Scientist: The target is a bacterial response regulator with CheY-like receiver, AAA-type ATPase and DNA-binding domains, and this may be just one domain of it: MDPQTRIVLIDDDQDACDLLKMQLEDTGRMLVRYNTNGAEALNFITQELPDIAILDINMPDTHGVEIASMLAENSATSSIPILYLSGMVTPDEAGNMARGENTPSLISKGSPIEELIAAIDNLTTS

The starting antibody Fv, with each chain numbered sequentially, is: VH: DVQLQESGPGLVKPSQSLSLTCTVTGYSVTSYKNWNWIRQFPGNKLEWMGYINYGGSTRYNPSLKSRISITRDTSKNQFFLQLNSVTTEDTATYYCAIIQGRYGYWGQGTLVTVSA VL: DIVLTQSPTIMSVSPGEKVTLTCSASSSLSLAVVYWYQQKPGSSPKVWIYSTSNLASGVPARFSGSGSGTSYSLTISSMEAEDAASYFCLQADSSPDTFGGGTKLELK

Here is the predicted structure of the unmutated complex.
């Protein structure tokens, strides 16, 4: 059995998490764990040590960019690729949010699942 | 089957610079990893020296910051250690490694002796 | 810098005995980012336990890790000859990353 891509998803919308988990795991090569509480995100990701973290930008308690900044401070998590999800930004706004930061990609939540899969593959394969 | 392999001179004179190369196979040095240098002194104490990340940014142990430089050549899939102004206290086995995260890969190590 | 203390420096254990190796941090590690490495003579270290309690791939189930705050441990439920090695803890919770001094585990 080849290793699966291990994904952590942080998004306060339970239904969105369930749907994305199902869609990504249907590929047969991805394992998704999620947490709907942004305040737990740093500890959750640090314990899971995934191949990629997918962060909803706008959560009630914690902004996804703040989570990414904290992950960058610890050597155990600083190399985990970050992929942001947002229902509130255009592709141009997504590009601007990533400028000056050293890697994060941003995907609109309304995008086809194939776009998300391709983004994950691009960030996790050598 | 990721492999890391150190190379460079095994003997360096005090006050000179120590220069080592890590050759990587199985991953690109631009992969999402921190590419570390670690040394092990006589008596087995380990010291994290620093890393260069997937994007080329560096982080160094503050105890070495004035003397250390880590660089890379992505076209050769290599990263490098330079340690300036060495003394006999820099005698150690030097490893290149991926040590943080779920996966750990270490080179075989190369002994560098600093002696007049 | 966070100092990690591993005592004793050498531990001799009979086959089948339970082994507990300890790693004490000079200040509390809020994220508990502690690794354990196994090193045999003539070889480089290998990751054994990551993030306090997770076994690296291929590590036998007789090994376990635990801890929080300033106190971390690696446990072998029943010592086997192949477990004789040096074990080092590493913290990556606070920069710079620091290693413990190691415990050499010997078979009696």
């Amino acid at each position: 059995m080849d290793p699966q891509t291990r994904i952590v998803l942080i998004d306060d919308d339970q239904d969105a998490c369930d749907l994305l988990k199902m869609q990504l795991e249907d590929t047969g090569r991805m394992l998704v764990r999620y947490n709907t509480n942004g305040a737990e995100a740093l500890n959750f990701i640090t314990q899971e040590l995934p191949d990629i973290a997918i962060l909803d930008i706008n959560m009630p308690d914690t902004h996804g960019v703040e989570i990414a900044s904290m992950l960058a401070e610890n050597s155990a998590t600083s190399s985990i690729p970050i992929l942001y999800l947002s229902g509130m930004v255009t592709p141009d706004e997504a590009g601007n949010m990533a400028r000056g930061e050293n890697t994060p990609s941003l995907i609109s939540k309304g995008s086809p699942i194939e776009e998300l899969i391709a983004a994950i593959d691009n960030l996790t394969t050598s | 089957d990721v492999q890391l392999q150190e190379s460079g001179p095994g003997l360096v004179k005090p006050s000179q610079s120590l220069s080592l190369t890590c050759t990587v196979t199985g991953y690109s040095v631009t992969s999402y990893k921190n590419w570390n240098w670690i040394r092990q002194f006589p008596g087995n104490k380990l010291e994290w020296m620093g890393y260069i990340n997937y994007g080329g940014s560096t982080r160094y142990n503050p105890s070495l910051k004035s003397r250390i430089s880590i660089t890379r050549d992505t076209s050769k899939n290599q990263f490098f250690l330079q340690l300036n102004s060495v003394t006999t206290e820099d005698t150690a086995t030097y490893y290149c490694a991926i040590i943080q995260g779920r996966y750990g890969y270490w080179g075989q190590g190369t002994l560098v002796t600093v002696s007049a | 810098d966070i100092v990690l203390t591993q005592s004793p420096t050498i531990m001799s254990v009979s086959p089948g005995e339970k082994v507990t190796l300890t790693c004490s941090a000079s200040s509390s590690l809020s994220l508990a980012v502690v690794y354990w490495y196994q090193q045999k003579p003539g070889s480089s270290p290998k990751v054994w336990i990551y993030s306090t309690s997770n076994l690296a791939s291929g590590v036998p189930a007789r090994f376990s890790g635990s801890g929080s705050g300033t106190s971390y441990s690696l446990t072998i439920s029943s010592m086997e000859a192949e477990d004789a090695a040096s074990y080092f803890c590493l913290q990556a919770d606070s920069s710079p990353d620091t290693f413990g001094g190691g415990t050499k585990l010997e078979l009696k």

Where does it sit?

Colleague: Over the target's Ser75 to Pro81 loop and a neighbouring patch that includes Leu42, Thr46 and Leu49. The structures and binding effects here are all computed, not measured.

Scientist: What does light p.Leu31Phe do? That CDR-L1 leucine rests against the target's Leu42.

Colleague: Predicted affinity falls sharply, and no reliable pose emerges. A rigid aromatic ring may be too bulky there.

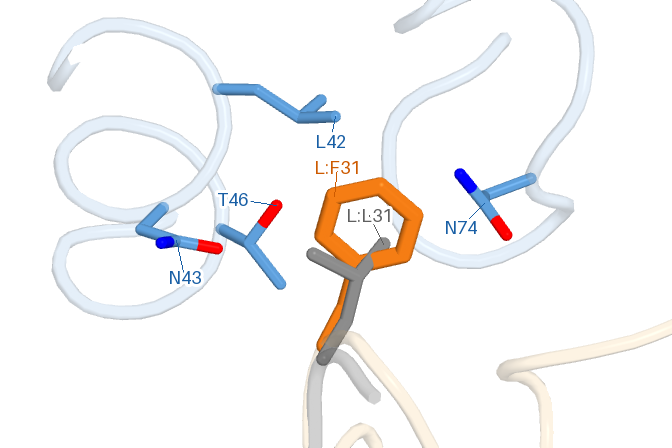
Light p.Leu31Phe is laid onto the starting pose near target Leu42, Asn43, Thr46 and Asn74, with the old side chain gray, the new orange and target residues blue. In every panel, a dashed line is a polar contact in that particular model; a bond that most other predictions lack is treated as absent in the text.

Scientist: And heavy p.Asn53Arg, in CDR-H2, where the asparagine has no steady contact?

Colleague: It is predicted to impair binding. The arginine forms a salt bridge with target Glu101 and hydrogen bonds to Asn102 and the Ser78 backbone, while heavy Tyr32 loses target Ser79. The contacts don't readily explain the decline, but added bonds need not mean a better design.

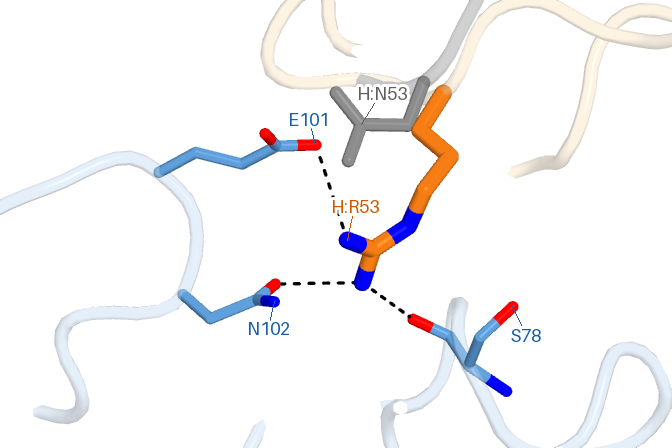
Heavy p.Asn53Arg is shown with target Ser78, Glu101 and Asn102.

Scientist: Next door, heavy Tyr54 lies against target Ser79. What about p.Tyr54Lys?

Colleague: Predicted affinity holds level. The lysine finds no lasting partner, so the ring's contact probably contributes little. We keep the starting design as the template.

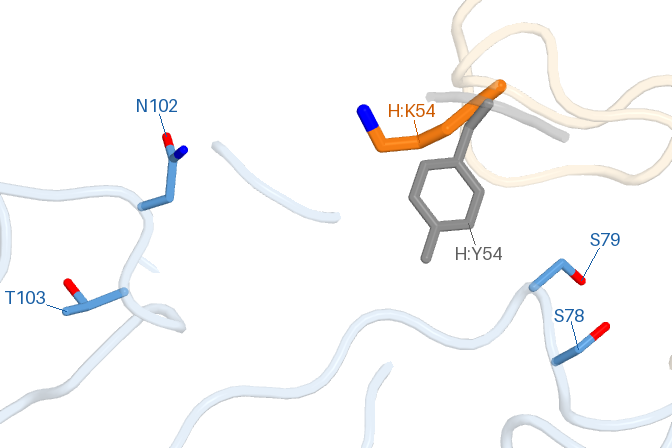
Heavy p.Tyr54Lys is shown with target Ser78, Ser79, Asn102 and Thr103.

Scientist: Light Tyr35, in CDR-L1, touches target Ala76. How does p.Tyr35Phe fare?

Colleague: Predicted affinity rises, and this variant becomes the template. The phenylalanine keeps Ala76 and adds target Leu49, while heavy Tyr103 gains a hydrogen bond to target Asp2. Dropping the hydroxyl likely suits the ring's two nonpolar neighbours.

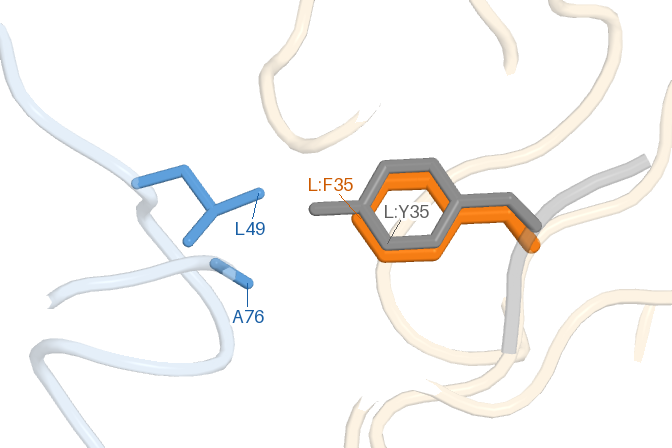
Light p.Tyr35Phe is shown with target Leu49 and Ala76.

Scientist: In CDR-L2, light Ser51 hydrogen-bonds to the backbone of target Thr46 and leans on Gln47. What happens with p.Ser51Asn?

Colleague: It is predicted to impair binding severely, leaving the pose uncertain. Serine's short reach implies a close approach to the helix, which a longer side chain may prevent.

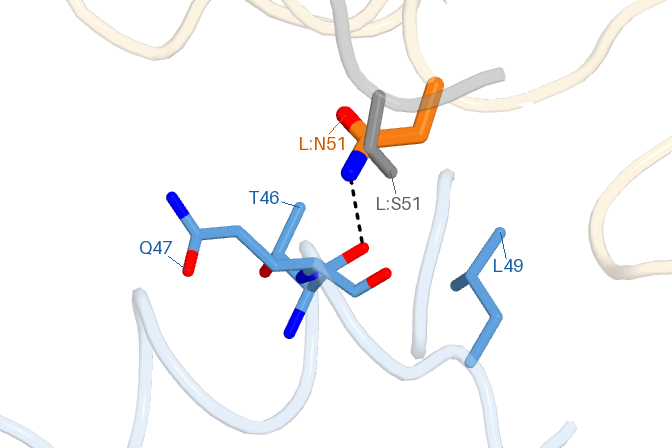
Light p.Ser51Asn is shown with target Thr46, Gln47 and Leu49.

Scientist: Back at light Leu31, against target Leu42, what about p.Leu31Gln?

Colleague: This mutation is predicted to improve binding, so it joins Phe35 in the template. Glutamine keeps Leu42 and hydrogen-bonds to target Asn74. New hydrogen bonds also link heavy Asn34 to target Ser79, heavy Arg102 to the target's Glu48 backbone, and light Asn54 to target Gln47, though some contacts go, including Arg102's salt bridge with target Asp51. A flexible chain with a polar tip seems to fit this mixed surface better than leucine or phenylalanine.

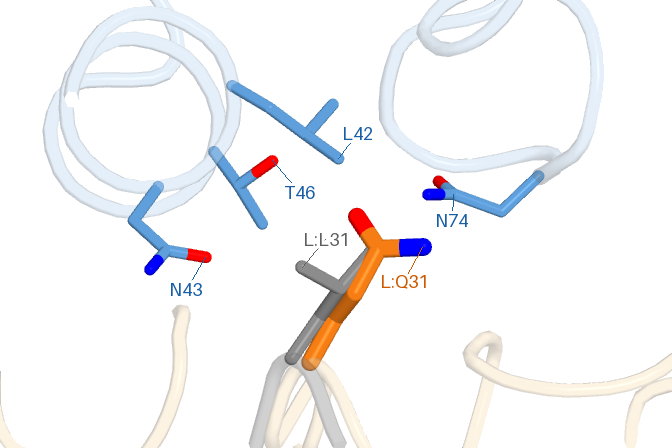
Light p.Leu31Gln is shown with target Leu42, Asn43, Thr46 and Asn74.

Scientist: Heavy Tyr105, in CDR-H3, sits against target Met1. What does p.Tyr105Phe do?

Colleague: Predicted binding is essentially unchanged, so the tyrosine stays. Phenylalanine still meets Met1, although heavy Arg102 loses target Leu49. The hydroxyl appears dispensable.

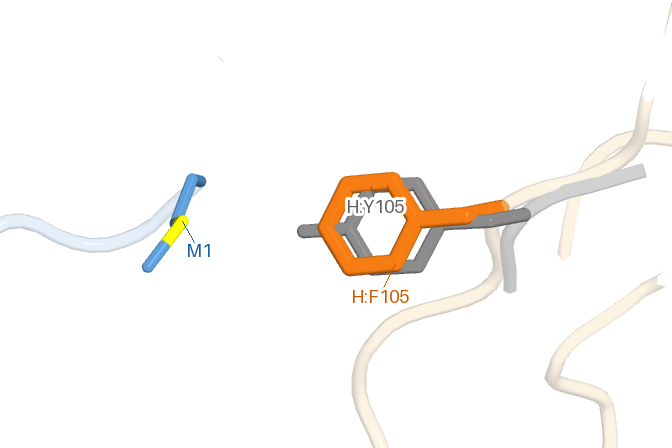
Heavy p.Tyr105Phe is shown with target Met1.

Scientist: How about light p.Ser51His, replacing the serine that contacts target Thr46 and Gln47?

Colleague: Predicted affinity falls steeply, with no trustworthy placement of the antibody. Histidine, like asparagine, can form hydrogen bonds, so size or geometry is the likelier problem.

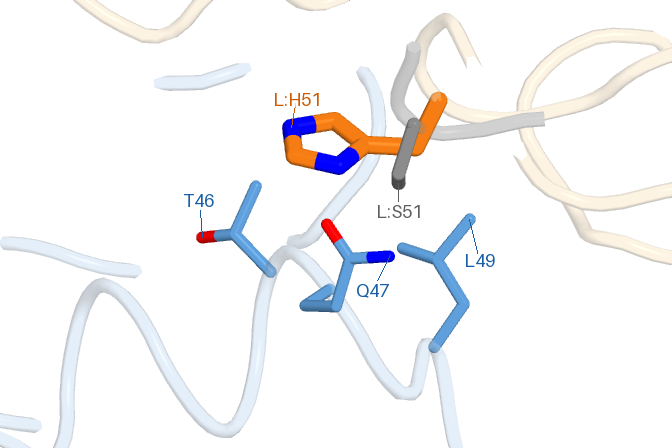
Light p.Ser51His is shown with target Thr46, Gln47 and Leu49.

Scientist: Light Asp97, in CDR-L3, hydrogen-bonds to target Ser75. What comes of p.Asp97Ser?

Colleague: A large fall in predicted affinity, and the complex cannot be modelled with confidence. Serine is shorter and uncharged, and may be unable to hold that bond.

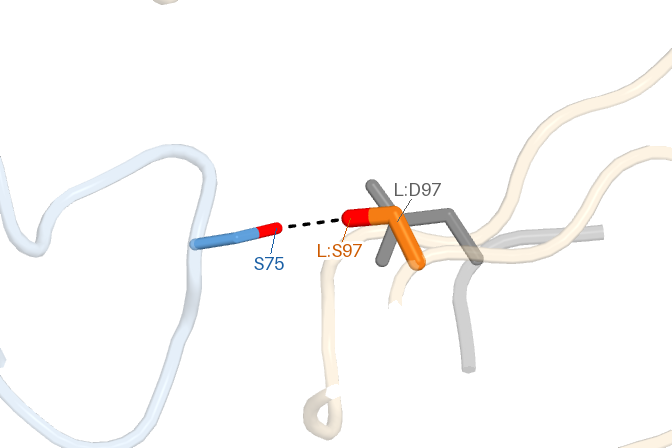
Light p.Asp97Ser is shown with target Ser75.

Scientist: And light p.Ser53Phe, where the CDR-L2 serine only grazes target Gln47?

Colleague: Predicted affinity stays about the same, and the template stands. The ring settles against Gln47, which also gains a backbone hydrogen bond with light Ser51. Covering a polar side chain with a ring perhaps earns little.

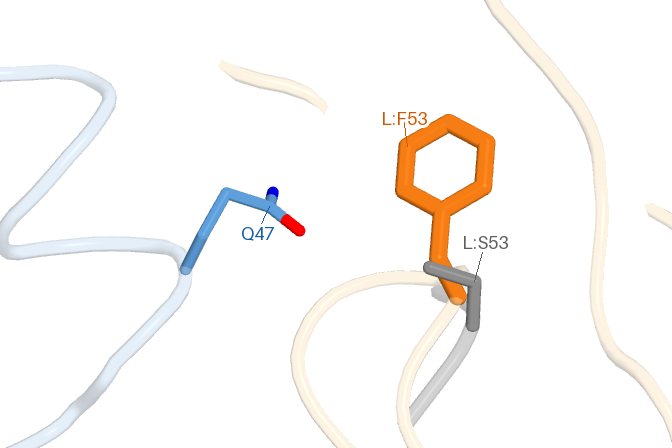
Light p.Ser53Phe is shown with target Gln47.

Scientist: Heavy Ser31, in CDR-H1, just brushes target Ser126. What about p.Ser31Asn?

Colleague: It is predicted to be neutral and isn't kept. The asparagine hydrogen-bonds to Ser126, and heavy Tyr27 regains target Met1. Both partners are chain ends, possibly too mobile to offer much.

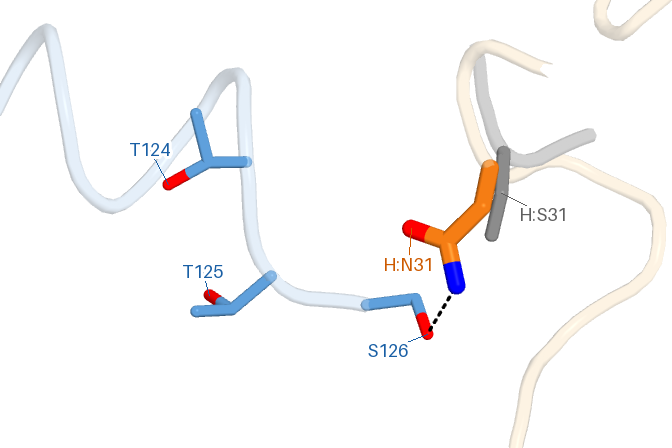
Heavy p.Ser31Asn is shown with target Thr124, Thr125 and Ser126.

Scientist: In the same loop, heavy Ser28 also skims target Ser126. How does p.Ser28Glu compare?

Colleague: Predicted binding hardly moves, so the serine remains. Glutamate rests against Ser126 without forming a salt bridge, and its charge presumably stays in water.

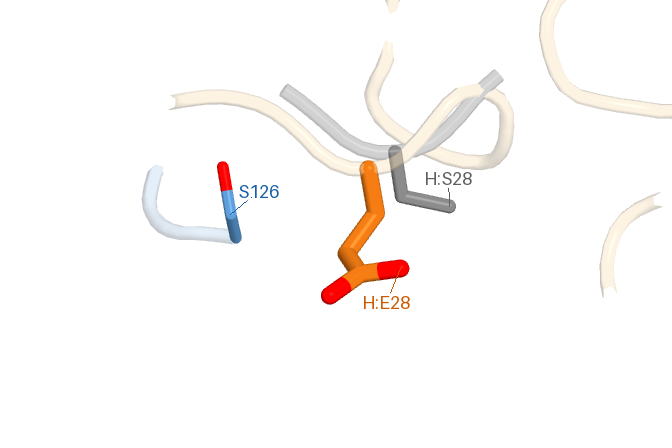
Heavy p.Ser28Glu is shown with target Ser126.

Scientist: What of heavy p.Gly101Leu, in CDR-H3? The glycine has only faint contact with target Leu49.

Colleague: Predicted affinity falls. The leucine hardly reaches Leu49 either. Heavy Arg102 recovers its salt bridge with target Asp51 but loses Leu49 and the Glu48 backbone, and heavy Asn34 loses target Ser79. Glycine may permit a loop shape that leucine disturbs.

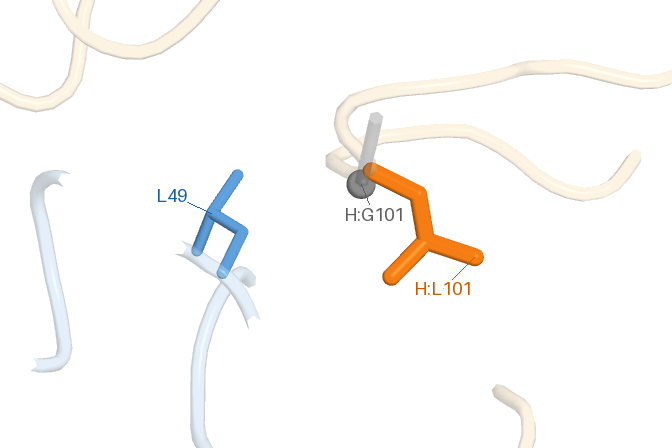
Heavy p.Gly101Leu is shown with target Leu49.

Scientist: And light p.Asp97Asn, at the aspartate bonded to target Ser75?

Colleague: It is predicted to impair binding badly, and no dependable pose remains. Asparagine is nearly the same size but neutral. Taken with the serine variant, that suggests the carboxylate itself matters, perhaps as a stronger hydrogen-bond acceptor.

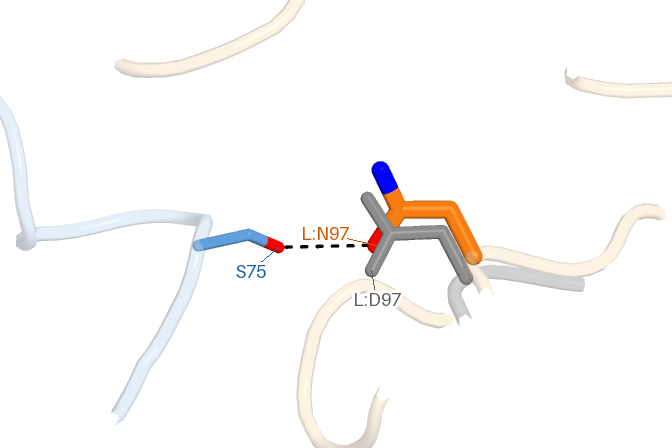
Light p.Asp97Asn is shown with target Ser75.

Scientist: Which design comes out best overall?

Colleague: The template carrying light p.Tyr35Phe and p.Leu31Gln. Its predicted binding is far better than the starting design's, though confidence in the interface is only moderate. Its sequence is: VH: DVQLQESGPGLVKPSQSLSLTCTVTGYSVTSYKNWNWIRQFPGNKLEWMGYINYGGSTRYNPSLKSRISITRDTSKNQFFLQLNSVTTEDTATYYCAIIQGRYGYWGQGTLVTVSA VL: DIVLTQSPTIMSVSPGEKVTLTCSASSSLSQAVVFWYQQKPGSSPKVWIYSTSNLASGVPARFSGSGSGTSYSLTISSMEAEDAASYFCLQADSSPDTFGGGTKLELK

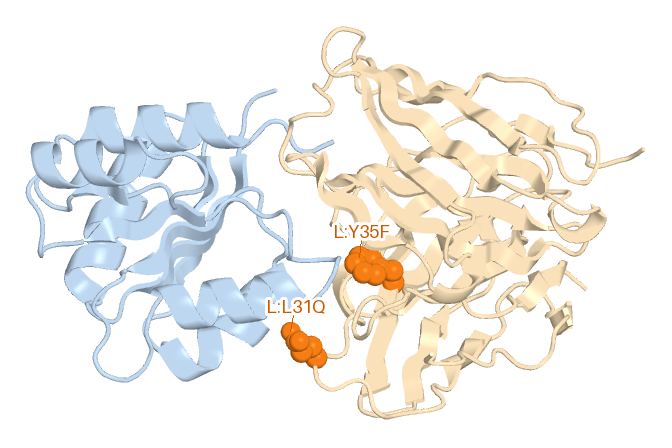
The final complex has the target in pale blue, the binder in pale orange and the side chains that differ from the start as orange spheres.

Scientist: So what does this target want from a binder?

Colleague: The predictions favor aspartate at light 97 for target Ser75, and a small serine at light 51 for the Thr46 backbone. They favor a nonpolar ring at light 35, against target Leu49 and Ala76, and a flexible amide at light 31, spanning target Leu42 and Asn74. Heavy Asn34, Gln100 and Arg102 also line the modelled interface, though no variant tests them, and glycine is preferred at heavy 101.

They argue against enlarging light 51, neutralizing light 97, and placing phenylalanine at light 31, arginine at heavy 53 or leucine at heavy 101. Extra contacts with the target's chain ends offer little predicted gain.